Student: The target is the bacterial small ribosomal subunit protein bS20: MDRHAQQFKRERQDKKRRERNIAAMSKLRSAVKNVLASSKQDEAEKLYKDAVSIIDKAAGKGLIKKNTAARRKSRITRHLNSLA

The starting nanobody is: QVQLVESGGGSVQAGGSLRLSCVASGDVSRIKQYGWFRQAPGKEREGVAALTRVYNKTYYADSVKGRFTVSLDNAKNTVYLQMNSLKPEDTALYYCAAANIVIVDPWDPEQYQYWGQGTQVTVSA

Structure prediction before any mutation:
Amino acid sequence: MDRHAQQFKRERQDKKRRERNIAAMSKLRSAVKNVLASSKQDEAEKLYKDAVSIIDKAAGKGLIKKNTAARRKSRITRHLNSLA
Amino acid sequence: QVQLVESGGGSVQAGGSLRLSCVASGDVSRIKQYGWFRQAPGKEREGVAALTRVYNKTYYADSVKGRFTVSLDNAKNTVYLQMNSLKPEDTALYYCAAANIVIVDPWDPEQYQYWGQGTQVTVSA
């Protein structure tokens, strides 16, 4: 297998990974935004559960750092608790 | 208002098992967090296990990891603490606690709004 074919394959895979990461970050930002925009306790709980799952998965894959994940969860937790 | 009533305490020999129950009544639909705490004579109350009801996340103190399991039966509004491989150092008065908020530090007793009377667990050598 020649070196040029392997390098070309790697470049395609890197671009694919970059595109998936952009989509995952957009999904994460939307999940957080939806929690912060909610005002009814039942709706907020459902959105919060979804957002925590998305944040934890992103941290587990290394898409965001553990500290970033903690800060995002703290922000939506404070919002949910304010509706209590 | 929420009331918590613990049961299931007792005396066992080291290596034994006990299952504690905590029945929640009153305005239970708003509870987001449950915790199990314990207090041995002459010691401060310490967190043992916790459960965040919103997404069923469980937490355990290092001293009980792998031996204790917290769970919730939503239909019965009952929180359980399954205690296996009990040691004499587990001897304590065990309390059930609950809150209408999600608690970031599940071991902070001041964050919990409702408390049970406690049930005694005694583990003999």

How does it sit?

Tutor: Against a mostly helical surface. Numbering sequentially along each chain, R30 in CDR1 hydrogen-bonds to target Q41, while K32 forms a salt bridge with target E45 and touches L80. In CDR2, V54 rests against target E45 and Y48, and Y55 against target Y48 and V52. In CDR3, I101 meets target N81, while V102 touches target T77 and makes a backbone hydrogen bond to N81. All structures and outcomes here are computed predictions, not measurements.

Student: I'm worried V54I, Y55Q, I101E and V102N in the nanobody might wreck binding. Should I be?

Tutor: Yes, binding is predicted to worsen sharply, with no reliable placement on the target. Three of these substitutions put polar or charged groups where largely nonpolar side chains meet target Y48, V52, T77 and N81. That probably spoils the packing, though none can be singled out.

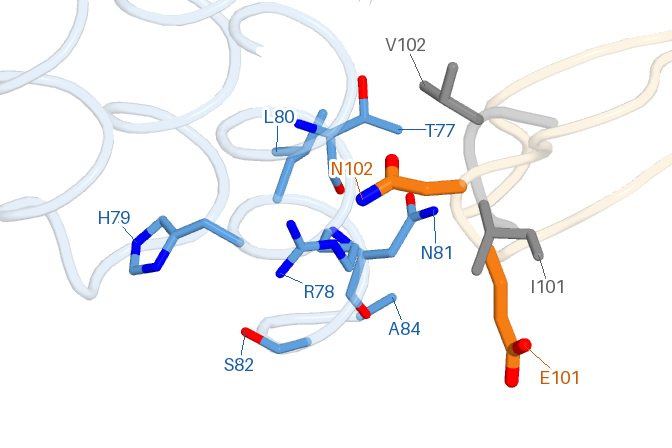
V102N and I101E are overlaid on the earlier pose near target T77 and N81, with old side chains gray, new ones orange and target residues blue. Dashes in these pictures mark polar contacts in a single prediction; a bond that most other predictions lack is treated as absent in the text.

Student: Is the mutant with K32R and Y55R worth synthesizing for tighter binding?

Tutor: No, it is predicted to bind far worse, and its position becomes uncertain. K32R keeps the positive charge that pairs with target E45. Y55R seems the likelier problem, replacing a ring against target Y48 and V52 with a positive charge near K49.

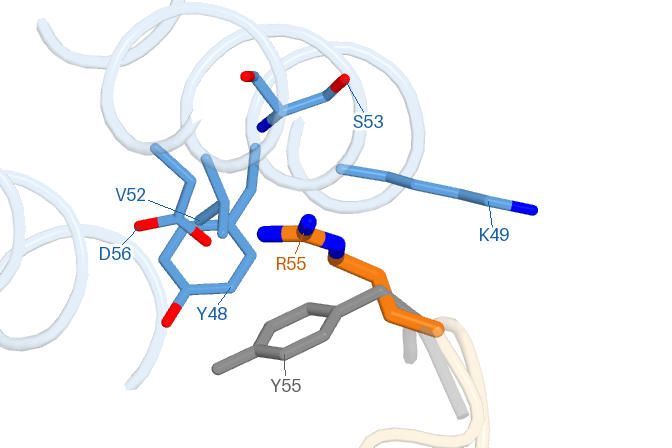
Y55R is overlaid on the earlier pose near target Y48, K49 and V52.

Student: Real talk, are R30H, Y55R, I101V and V104F bad news?

Tutor: Yes, predicted binding suffers badly, and no convincing complex forms. Y55R is again a suspect, but the other substitutions alter contacts with target Q41 and N81 and add bulk where binder V104 grazes target T77.

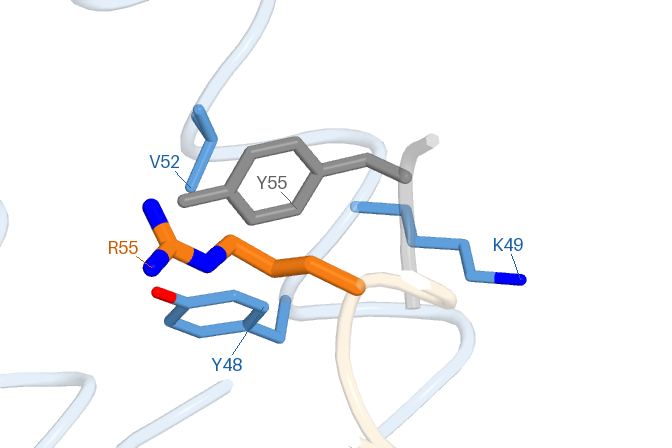
Y55R is shown with target Y48, K49 and V52.

Student: Should I worry about R30H alone?

Tutor: No, it seems to leave predicted binding alone. Histidine keeps the hydrogen bond to target Q41 and also lies against it, so arginine appears dispensable here. The starting design remains the best so far.

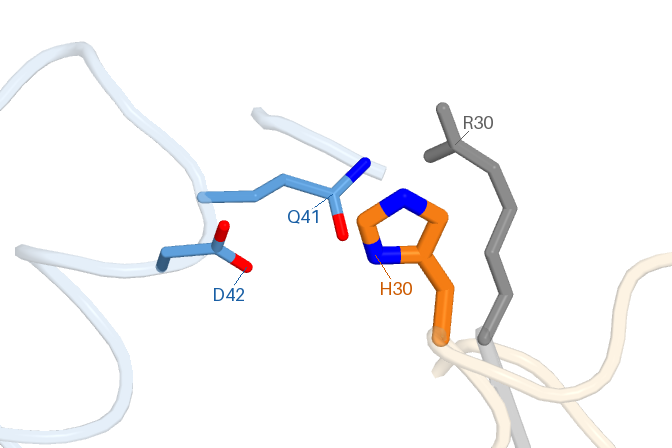
R30H is shown with target Q41 and D42.

Student: Is R30L with N100D worth making?

Tutor: No, binding is expected to be far worse, with no dependable pose. Leucine's side chain cannot hydrogen-bond to target Q41, and aspartate adds charge where binder N100 brushes target A84. Either could be responsible.

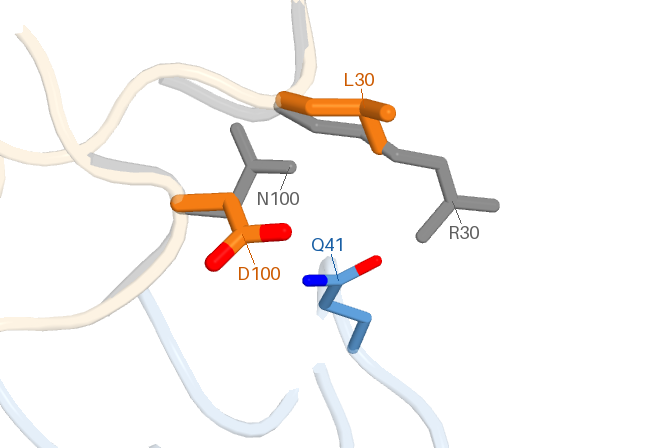
R30L and N100D are overlaid on the earlier pose with target Q41.

Student: Are Y55L and V102I bad news for binding?

Tutor: No, good news: predicted binding rises. Leucine keeps tyrosine's contacts with target Y48 and V52 and adds K49. Isoleucine keeps the target T77 contact and backbone bond to N81 while also reaching Y48, and binder K32 gains a hydrogen bond to target Q41. Fuller nonpolar packing plausibly helps, and both substitutions carry forward.

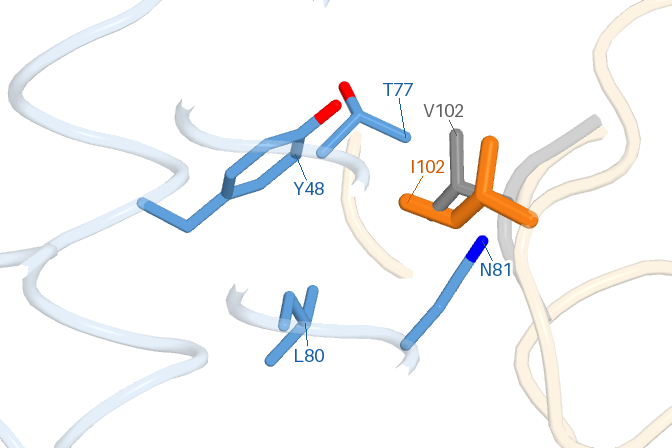
V102I is shown with target Y48, T77 and N81.

Student: On that design, might V54Y, L55D, N100S and I102S wreck binding?

Tutor: Yes, it is predicted to fall steeply, leaving no trustworthy pose. Aspartate and serine replace the hydrophobic side chains at binder 55 and 102, probably stripping the packing around target Y48. The other two substitutions may contribute.

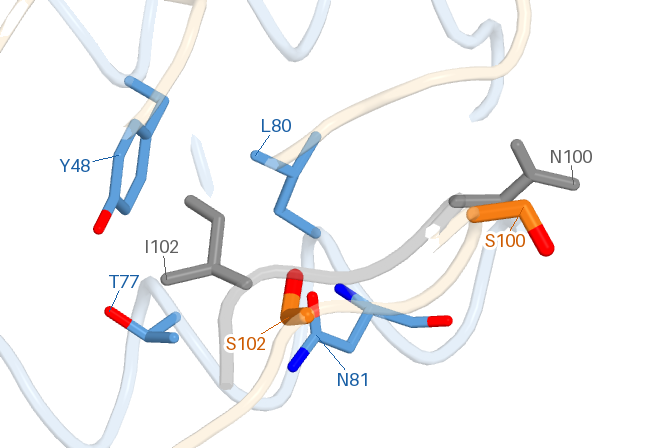
I102S and N100S are overlaid on the earlier pose near target Y48, T77 and N81.

Student: Is K32T worth synthesizing?

Tutor: No, it is predicted to bind far worse and cannot be placed reliably. Lysine reaches target Q41, E45 and L80. Short, neutral threonine cannot form the salt bridge and probably falls short of the other contacts.

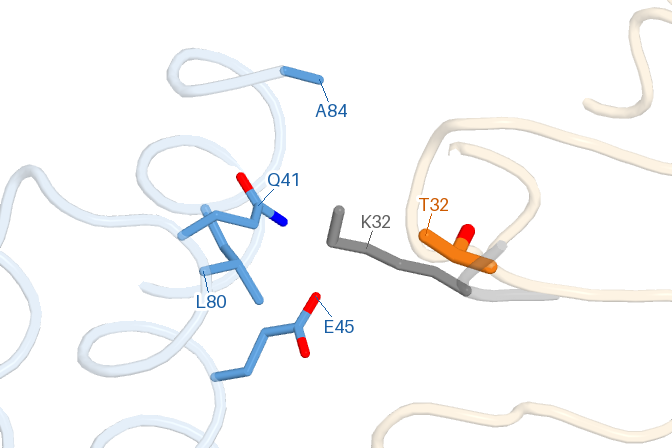
K32T is shown with target Q41, E45 and L80.

Student: Frankly, are S29G, K32R, V104E and D105P bad news?

Tutor: No, predicted binding rises, and all four join the best design so far. Arginine keeps the salt bridge to target E45 and the L80 contact, and in this model hydrogen-bonds to the L80 backbone instead of Q41. The other three positions have no lasting target contact before or after, but glycine and proline can reshape loops, so the credit is uncertain.

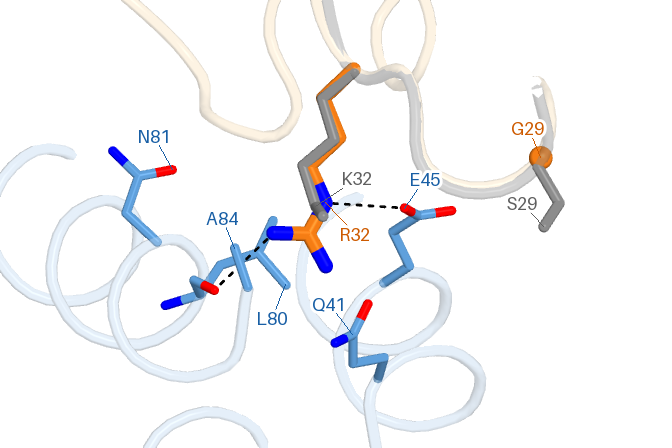
K32R and S29G are shown with target Q41, E45 and L80.

Student: Should I be worried about T52I in the binder?

Tutor: No, it is predicted to enhance binding, and it carries forward. Neither side chain steadily touches the target, but nearby binder V54 gains a contact with target K49. The effect may be indirect, through the shape of CDR2.

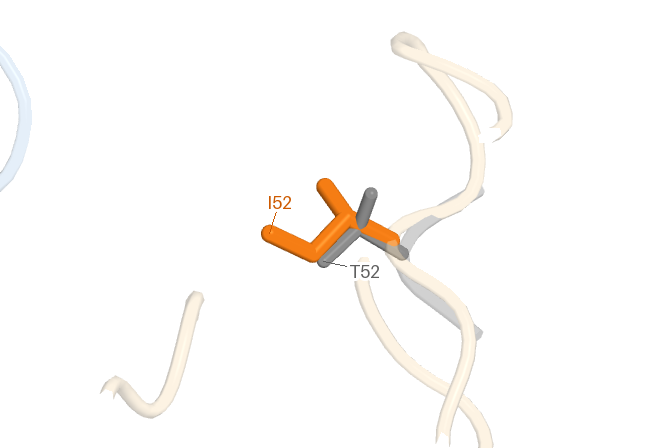
T52I is shown with no target residue close enough to draw.

Student: Would L55Y with I101G be worth making?

Tutor: No, modelled binding is far worse, with no settled pose. Tyrosine at binder 55 fits against target Y48 and V52 in the starting design, so suspicion falls on I101G, which removes the side chain touching target N81 and may loosen CDR3.

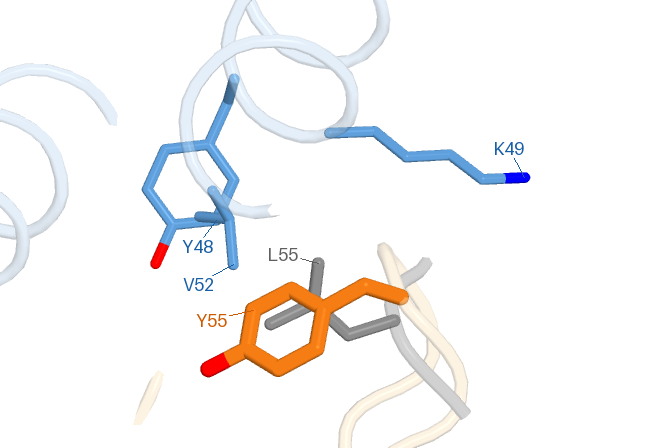
L55Y is shown with target Y48, K49 and V52.

Student: Is Q111K bad news?

Tutor: No, the prediction is neutral. Neither glutamine nor lysine holds a target contact at this CDR3 position, and the substitution is not kept.

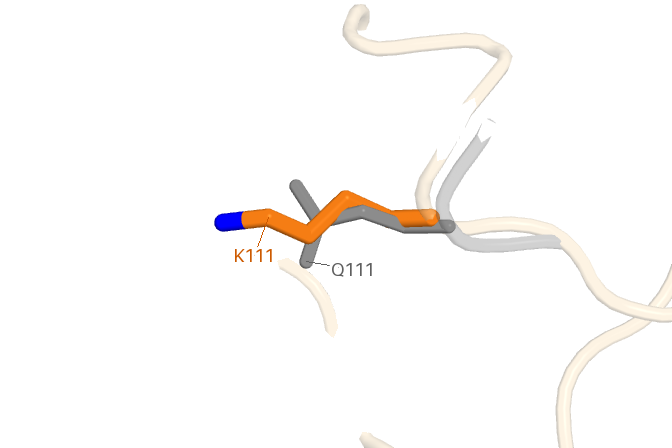
Q111K is shown with no target residue in range.

Student: Could R32Y, R53F, N100A and I102L wreck binding?

Tutor: Yes, it is predicted to worsen greatly, with no credible placement. In the best design so far, R32 and R53 both form salt bridges with target E45, and R32 also hydrogen-bonds to Q41. Losing both charges is a likely cause, though I102L could also disturb the fit against target Y48 and T77.

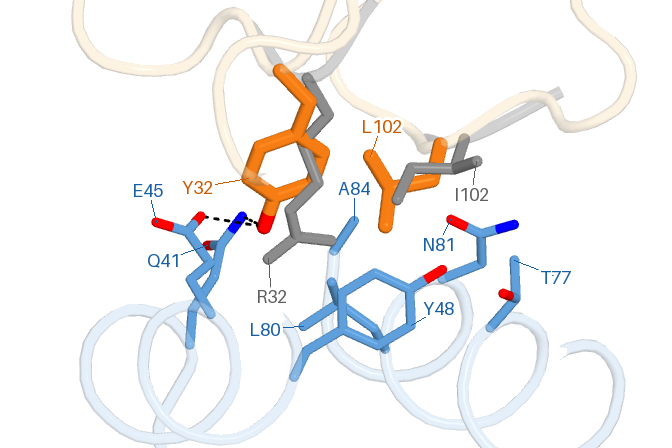
R32Y and I102L are shown with target E45, Y48, T77 and L80.

Student: Is W107F worth synthesizing for tighter binding?

Tutor: Probably not; predicted binding looks unchanged. Neither ring in this part of CDR3 consistently reaches the target, and tryptophan stays.

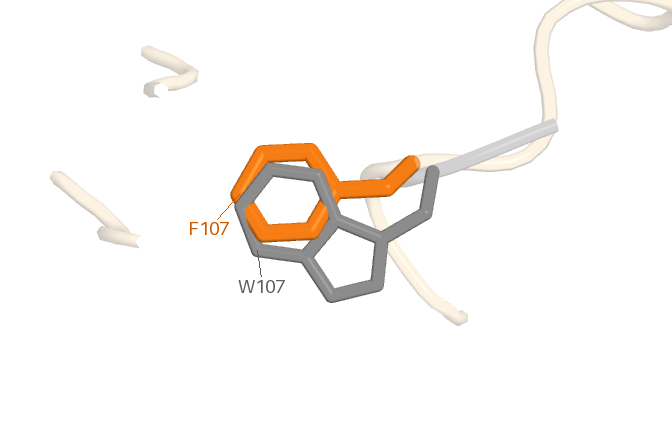
W107F is shown with no target residue nearby.

Student: Real talk, is R32N bad news?

Tutor: Yes, predicted binding suffers. Asparagine only grazes target Q41 and E45, losing arginine's hydrogen bond, salt bridge and L80 contact. Binder V54 also loses target K49. Together with the threonine mutant, this suggests a need for length and positive charge.

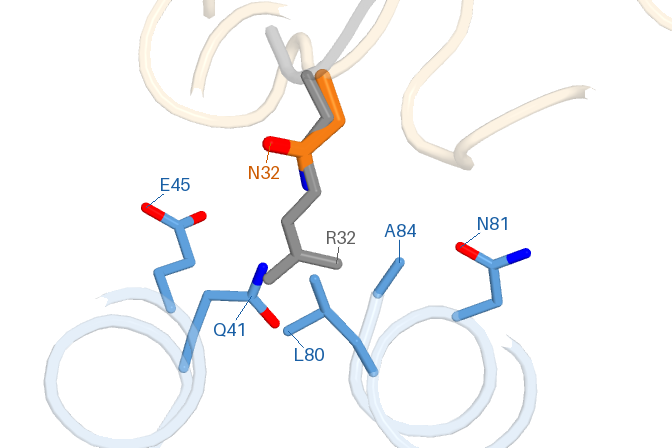
R32N is shown with target Q41, E45 and L80.

Student: Should R32K, V54L, L55F and P105D worry me?

Tutor: Yes, binding is predicted to worsen. Lysine keeps the bridge to target E45 but lacks the Q41 bond, and leucine at binder 54 loses target E45. Phenylalanine touches the same residues as L55, while binder 105 stays out of contact. An unfavorable approach between binder K57 and target K73 disappears, apparently without offsetting the losses. No single substitution can be blamed.

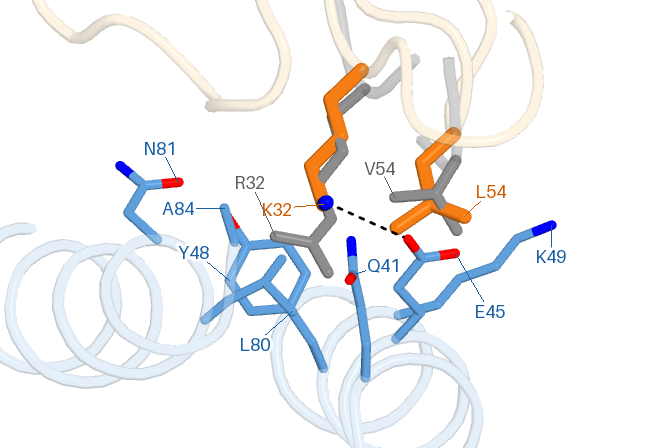
R32K and V54L are shown with target Q41, E45, Y48 and K49.

Student: Is G29A worth making?

Tutor: Probably not; computed binding is about the same. This CDR1 position has no stable target contact either way and seems to tolerate the added methyl. Glycine stays.

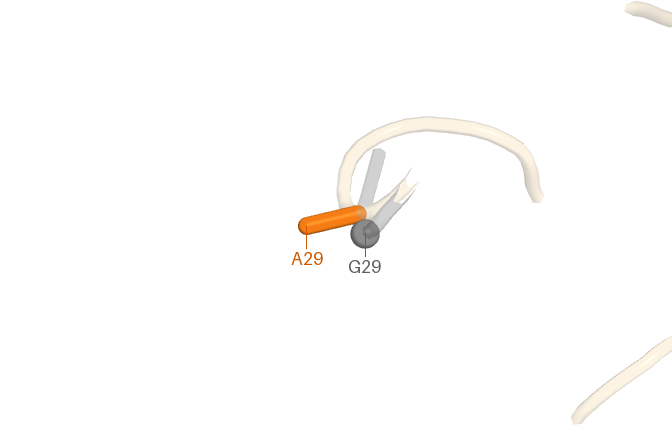
G29A is shown with no target residue close by.

Student: Is I102V bad news for binding?

Tutor: Yes, it suffers in the prediction. Valine keeps the target T77 contact and backbone bond to N81 but no longer reaches Y48, and binder V54 loses target K49. This lone reversal suggests that isoleucine's extra carbon matters.

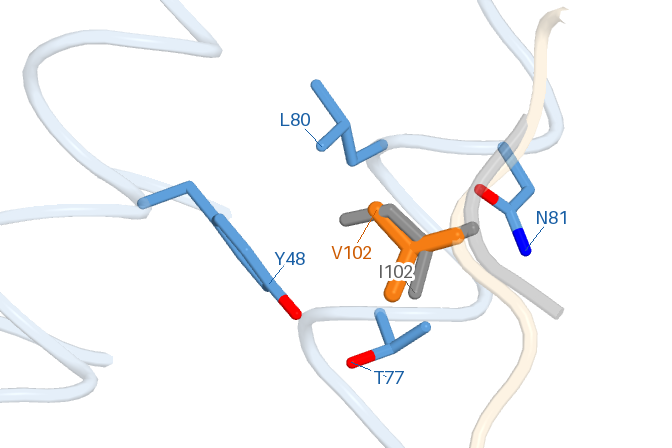
I102V is shown with target Y48, T77 and N81.

Student: Which design is best overall?

Tutor: The one carrying S29G, K32R, T52I, Y55L, V102I, V104E and D105P. It is predicted to bind far better than the start, with a confidently modelled interface.

Its sequence is: QVQLVESGGGSVQAGGSLRLSCVASGDVGRIRQYGWFRQAPGKEREGVAALIRVLNKTYYADSVKGRFTVSLDNAKNTVYLQMNSLKPEDTALYYCAAANIIIEPPWDPEQYQYWGQGTQVTVSA

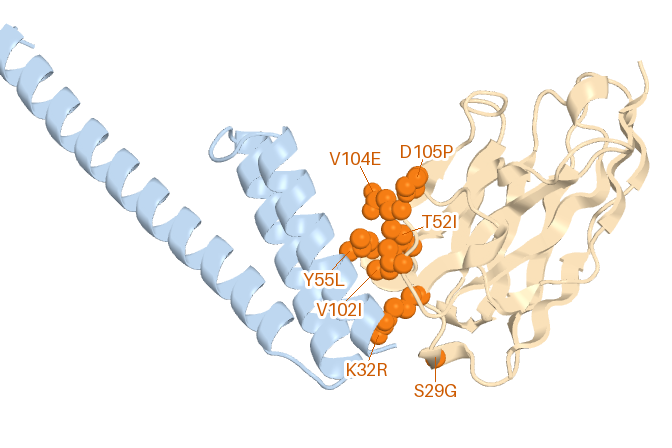
The whole final complex is shown with the target pale blue, the binder pale orange and side chains that differ from the start as orange spheres.

Student: So what does this target want from a binder?

Tutor: The predictions favor positive charge around target E45, supplied by a long side chain at binder 32, arginine in the best design, alongside R53. They also favor aliphatic packing around target Y48: binder V54 and L55 cover the patch running to target K49 and V52, while binder I102 spans target Y48 and T77 and makes a backbone hydrogen bond to N81. Binder I101 rests against that same asparagine, and I52 in the binder seems to help indirectly.

They argue against short neutral residues at binder 32 and against shrinking I102. Charged or strongly polar residues at binder 55, 101 and 102, and glycine at 101, also look risky, although that evidence comes only from combined substitutions.